The starting design is a 116-residue nanobody against a class IV adenylate cyclase from Ignavibacterium sp. Structures and binding verdicts here all come from computation, with no experiment behind them.

Target sequence: MARNLEIKVKLDSNKRIKKILSTNNIKLAEVLKQKDIYYKVKEGLLKLRIENGTQTLIFYNRNEKSKKRWSDYFLLDINSPDAEKFLDKFLKRIVEVKKIRKLYLHDNTRIHLDRVDKLGYFLELETRVLNGLRDAEKRFNYLVELLELKKYPELRDTYRNLLIRELK

Starting nanobody: QVQLQESGGGLVQAGGSLRLSCVASGRELVAQIMVWFRQAPGKERKFVAAILEGFTIYAESVKGRFTISRDNAKNTVHLQMNSLKPEDTAVYYCHSLDLAEAKSYWGKGTQVTVSS

Residues are numbered sequentially along each chain, without an antibody numbering scheme. The nanobody's Ile33 in CDR1 and Leu52, Phe55 and Ile57 in CDR2 gather around Phe86 on a target helix. Its Phe37, His95, Leu97 and Trp106 cover Leu76 on a target strand. Along the target loop between them, Ser80 hydrogen-bonds to the nanobody's Tyr58 backbone and Asp82 forms a salt bridge with its Lys63. This design is the first template, the running best against which each candidate is compared.

## Candidate 1

With Phe55Tyr, Leu97Asn and Lys103Arg, the nanobody scores far below the template. The model cannot place it reliably, so its new contacts are unknown. Leu97 in CDR3 normally lies against the target's Phe74 and Leu76, which would probably suit polar asparagine poorly, but the mutations cannot be separated.

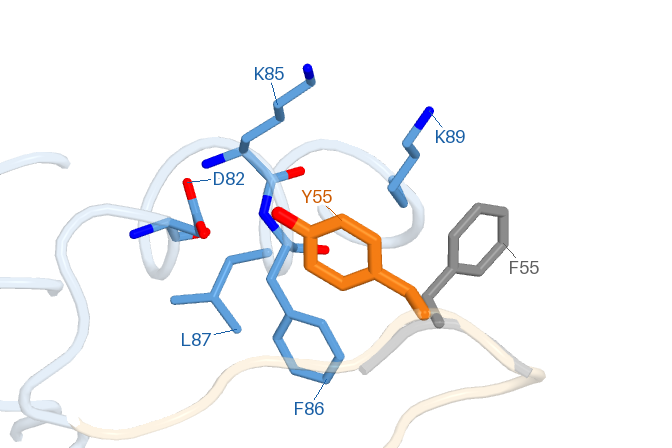
Phe55Tyr overlaid on the template's pose near Phe86 and Lys89, with the old side chain gray, the new one orange and target residues blue. Only one of the repeated predictions is pictured each time, with dashes for its possible hydrogen bonds; the text goes by what most predictions agree on, which may be fewer bonds.

## Candidate 2

Tyr58Thr, Leu97Ile and Ser104Thr give a much poorer predicted binder, with no dependable pose. All three introduce branching next to the backbone, which might disturb the Ser80 hydrogen bond or CDR3's fit against the target's Phe74 and Leu76.

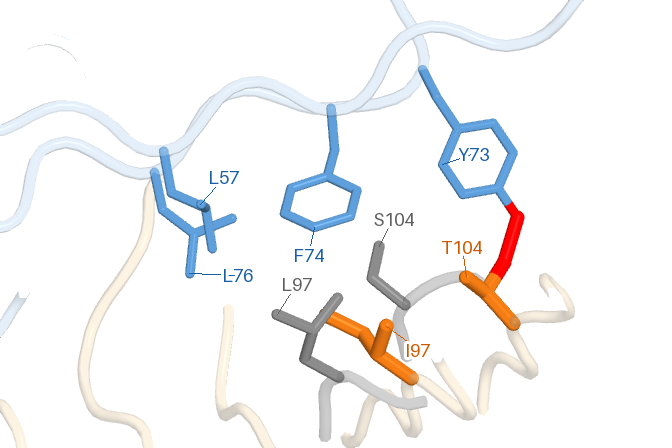
Leu97Ile and Ser104Thr with the target's Leu57, Phe74 and Leu76.

## Candidate 3

Leu99Tyr is disfavored by the calculation. The CDR3 tyrosine keeps leucine's contact with the target's Leu91 and also reaches Val41, but the nanobody's Trp106 loses Leu76. The larger ring may gain one contact by displacing another.

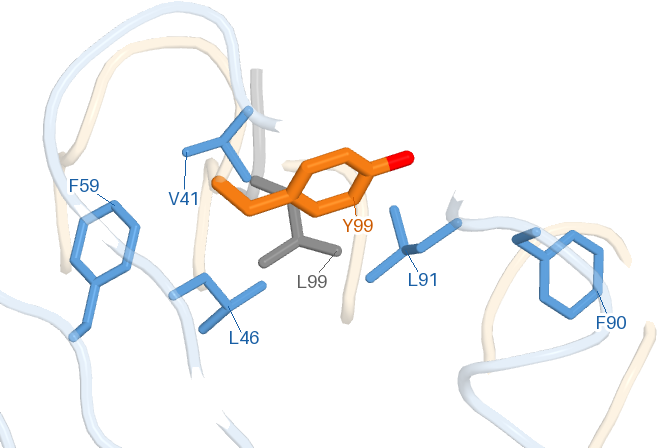
Leu99Tyr with the target's Val41, Phe90 and Leu91.

## Candidate 4

Phe55Leu makes the nanobody less likely to bind, by the model, and leaves its placement uncertain. The template's phenylalanine rests on the target's Phe86 and Lys89. Leucine is also hydrophobic, so the broad aromatic face may be what matters.

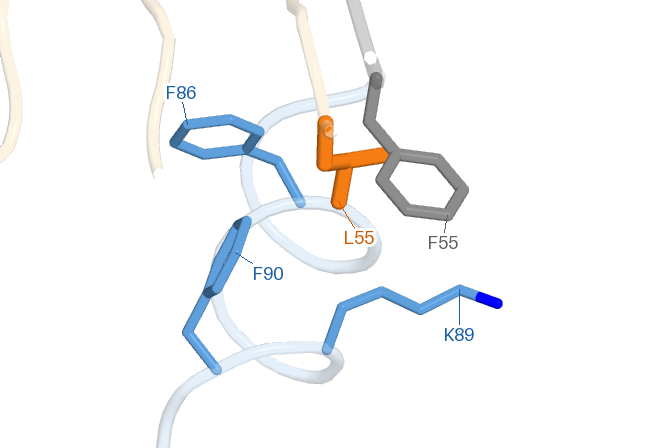
Phe55Leu with the target's Phe86, Lys89 and Phe90.

## Candidate 5

The combination of Ile33Val, Phe55Gly and Ile57His scores far below the template, and no clear pose emerges. All three original side chains touch the target's Phe86. Shortening one, removing another and making the third polar plausibly strips away its hydrophobic cover.

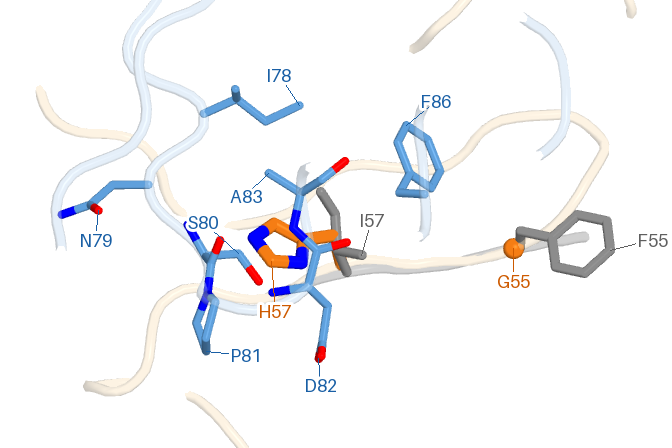
Ile57His and Phe55Gly overlaid on the template's pose near Ile78, Asp82 and Phe86.

## Candidate 6

Glu53Leu with Ile57Leu yields a poorer predicted binder. In the template, Glu53 has no stable target contact, while Ile57 meets the target's Ile78, Ser80, Asp82 and Phe86. Lacking a trustworthy new pose, the contacts cannot show which mutation is responsible.

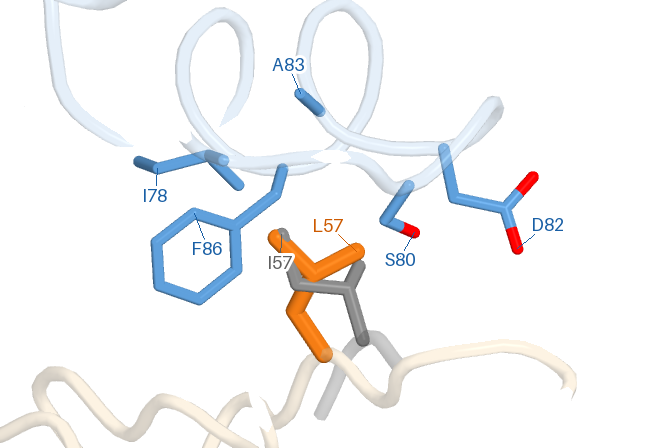
Ile57Leu with the target's Ile78, Ser80, Asp82 and Phe86.

## Candidate 7

The calculation disfavors Tyr58Thr on its own. The backbone hydrogen bond to the target's Ser80 fades to a marginal contact, and the nanobody's Glu60 leaves Pro81. Although the bond uses the main chain, tyrosine may help hold that stretch in position.

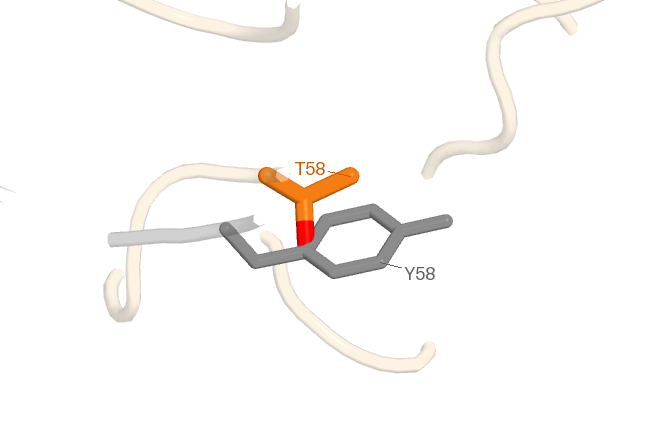
Tyr58Thr, with no target residue near enough to draw.

## Candidate 8

Ala50Thr, Phe55Pro and Leu97Phe leave the nanobody far less likely to bind, by the model, and its pose unresolved. Proline removes the ring beside the target's Phe86 and Lys89 and constrains CDR2. Extra bulk at position 50 near Phe86, or 97 near Leu76, could also contribute.

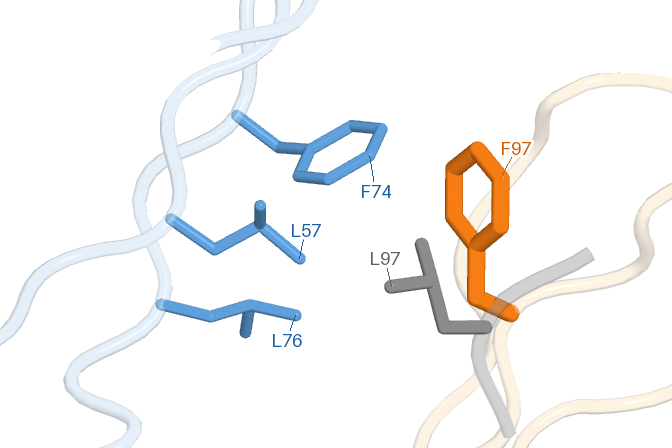
Leu97Phe overlaid on the template's pose near Leu57, Phe74 and Leu76.

## Candidate 9

Phe55Leu, Ile57Val and Leu97Ser together are strongly disfavored by the calculation, which finds no convincing pose. Each side chain shrinks, probably thinning the packing on both the target's Phe86 and its Leu76. The drop exceeds that for Phe55Leu alone.

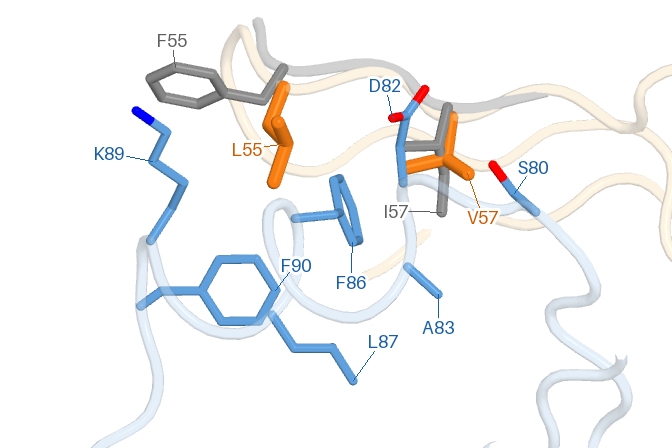
Ile57Val and Phe55Leu overlaid on the template's pose near Asp82, Phe86 and Lys89.

## Candidate 10

Ile51Tyr produces a much poorer predicted binder with no reliable placement. Ile51 only grazes the target's Phe86, so lost contact explains little. This position usually faces a nanobody's core, where tyrosine could distort CDR2.

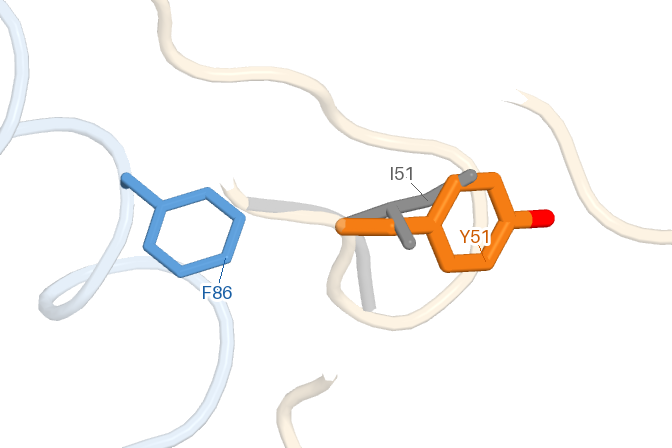
Ile51Tyr overlaid on the template's pose beside Phe86.

## Candidate 11

A candidate carrying Ile33Leu, Ile51Tyr and Tyr58Leu scores far below the template and has no settled pose. Positions 33 and 58 normally contact the target's Phe86 and Ser80. Ile51Tyr already causes a large drop alone, so little can be learned about either leucine.

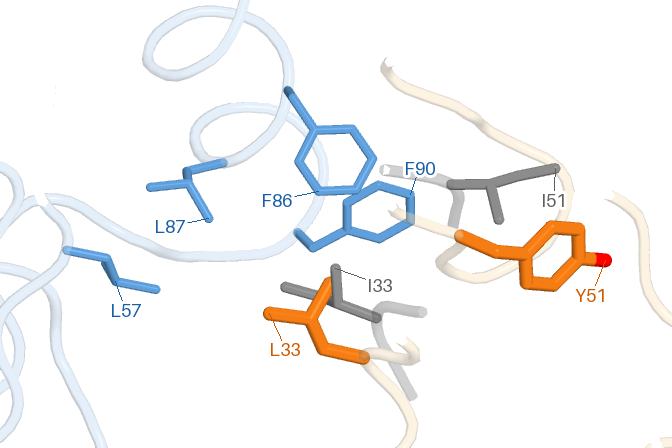
Ile33Leu and Ile51Tyr with the target's Phe86, Leu87 and Phe90.

## Candidate 12

By the model, Ile57Thr, Leu97Arg and Ser104Pro make binding far less likely. The pose is uncertain, but the mutations would put a hydroxyl near the target's Phe86, a charge near Leu76 and a rigid proline in CDR3. Any could be costly.

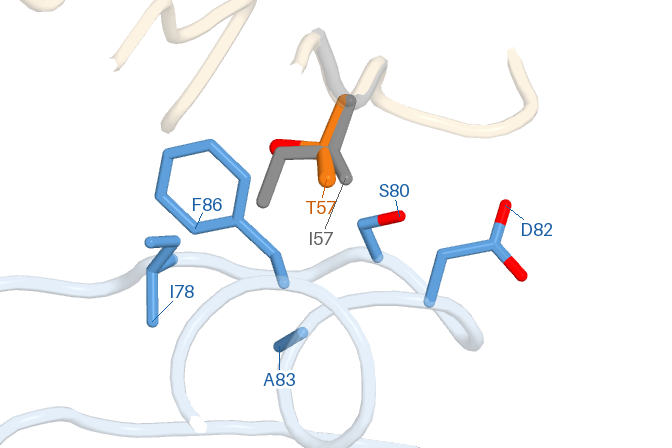
Ile57Thr overlaid on the template's pose near Ile78, Ser80 and Phe86.

## Candidate 13

Leu99Ser is heavily disfavored by the calculation, and the pose becomes unreliable. Small, polar serine probably cannot replace leucine's packing on the target's Leu91. With tyrosine also scoring lower, this site seems to prefer a medium-sized hydrophobic side chain.

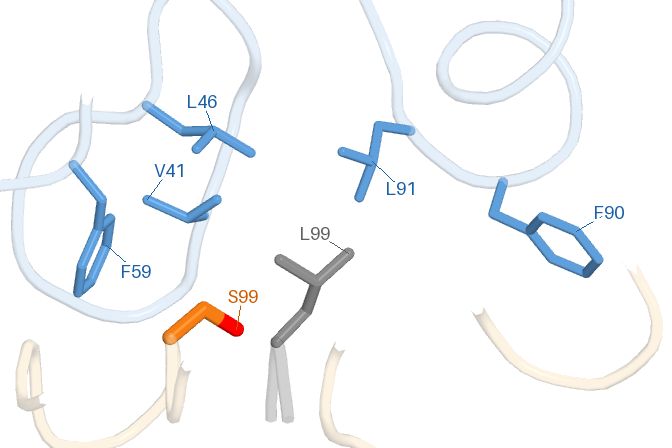
Leu99Ser with the target's Val41, Phe90 and Leu91.

## Candidate 14

His95Phe scores below the template, without a well-defined pose. The histidine sits against the target's Leu76, apparently a good partner for phenylalanine, so that contact does not explain the result. Histidine's smaller size or polar nitrogens may matter.

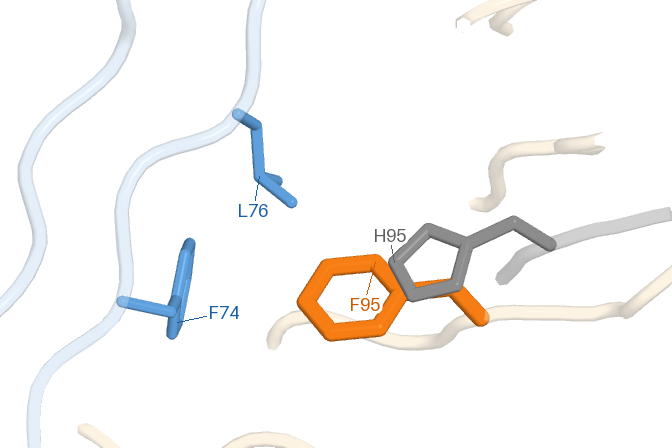
His95Phe with the target's Phe74 and Leu76.

## Candidate 15

Ile51Thr, Ala59Gln and Leu97Ile make a far poorer predicted binder that the model cannot position. Ile51 and Ala59 only brush the target's Phe86 and Asn79, whereas Leu97 covers Phe74 and Leu76. Every candidate altering Leu97 has dropped sharply, though always alongside other mutations.

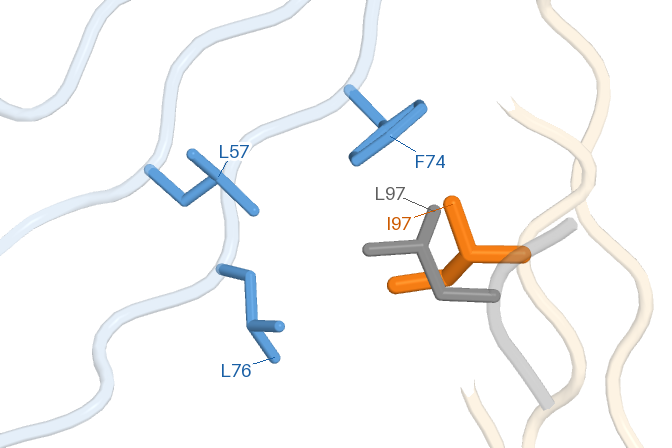
Leu97Ile with the target's Leu57, Phe74 and Leu76.

## Candidate 16

Phe55Tyr with Ser104Gln scores above the template. Tyr55 retains the target's Phe86 and Lys89 and adds Phe90, while the longer Gln104 packs against Phe74, which serine hardly reached. Either may supply the gain, and Phe55Tyr now looks an unlikely cause of candidate 1's drop. Both mutations enter the template.

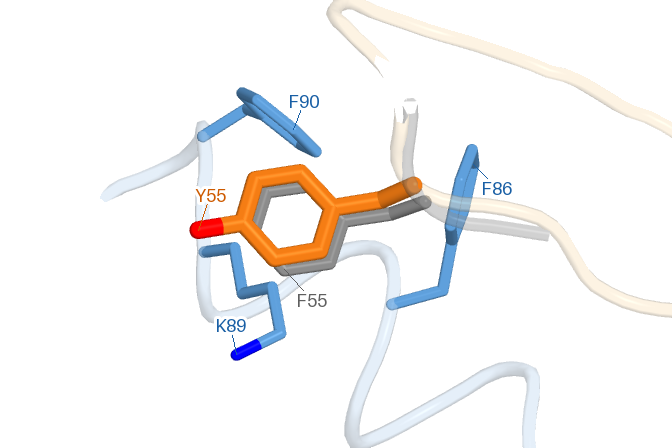
Phe55Tyr with the target's Phe86, Lys89 and Phe90.

## Candidate 17

Ala102Leu makes the nanobody more likely to bind, by the model. Alanine touches only the target's Phe59, whereas leucine also reaches Leu46, and the nanobody's Gln104 now meets Phe59 too. The longer CDR3 side chain appears to fill unused hydrophobic space. It is carried forward.

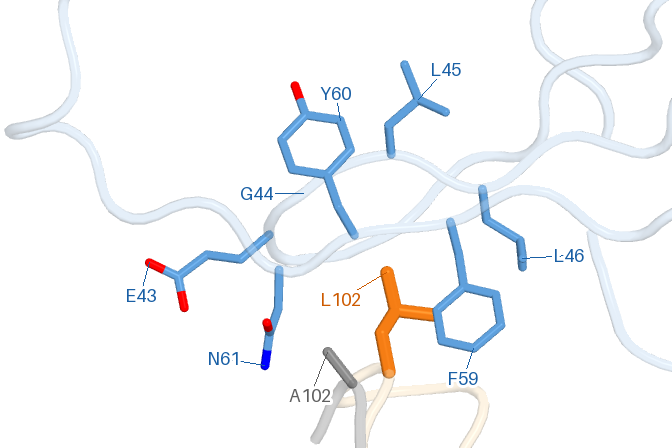
Ala102Leu with the target's Gly44, Leu45, Leu46 and Phe59.

## Candidate 18

Leu52Ala, Glu53Lys and Ile57Leu give a better predicted binder. Ala52 keeps the target's Phe86 and Phe90, and Leu57 trades Ile78 for Ala83 while retaining Ser80, Asp82 and Phe86. The nanobody's Ile33 gains Phe90 and its Ala50 gains Phe86, suggesting that the helix settles closer.

There are possible costs. Lys53 scarcely touches Phe90, which Glu53 contacts in the current template, Tyr55 loses Phe90, and the nanobody's Glu60 approaches the like-charged target Asp82. No single mutation can be credited, particularly as Ile57Leu also appears in the disfavored candidate 6. All three are kept.

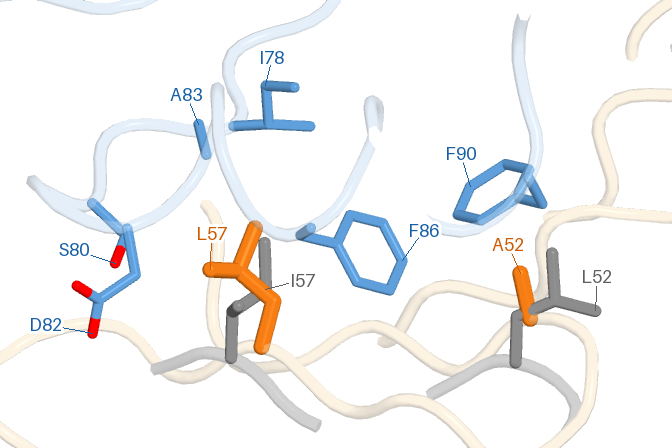
Ile57Leu and Leu52Ala with the target's Ser80, Ala83, Phe86 and Phe90.

## The resulting design

Candidate 18 is the best overall, carrying Leu52Ala, Glu53Lys, Phe55Tyr, Ile57Leu, Ala102Leu and Ser104Gln. It scores far above the starting design, although its predicted interface is only moderately certain.

Final nanobody: QVQLQESGGGLVQAGGSLRLSCVASGRELVAQIMVWFRQAPGKERKFVAAIAKGYTLYAESVKGRFTISRDNAKNTVHLQMNSLKPEDTAVYYCHSLDLAELKQYWGKGTQVTVSS

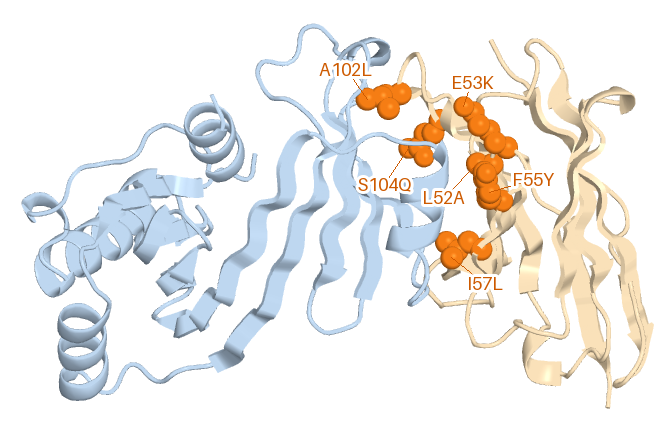
The final complex, with the target pale blue, the nanobody pale orange and side chains that differ from the start as orange spheres.

## What the target wants

The predictions favor hydrophobic cover over two target patches. Around the helix's Phe86 and Phe90, the nanobody does best with Ile33, small residues at 50 and 52, an aromatic ring at 55 and an aliphatic side chain at 57. On the strands, its Phe37, His95 and Trp106 cover Leu76, while Leu97 and Gln104 meet Phe59. Leu102, the only gain isolated to one mutation, ends up against the target's Val41, Gly44, Leu45 and Leu46, and Leu99 lies against Phe90 and Leu91.

Along the connecting target loop, the favored designs keep the nanobody's Phe47 on Asp77 and Ile78, its Tyr58 backbone bonded to Ser80 and its Lys63 paired with Asp82.

The calculations argue against tyrosine at 51, leucine at 55, threonine at 58, phenylalanine at 95, and serine or tyrosine at 99. Replacing Leu97 or making position 57 polar also looks risky, though that evidence comes only from combined mutations.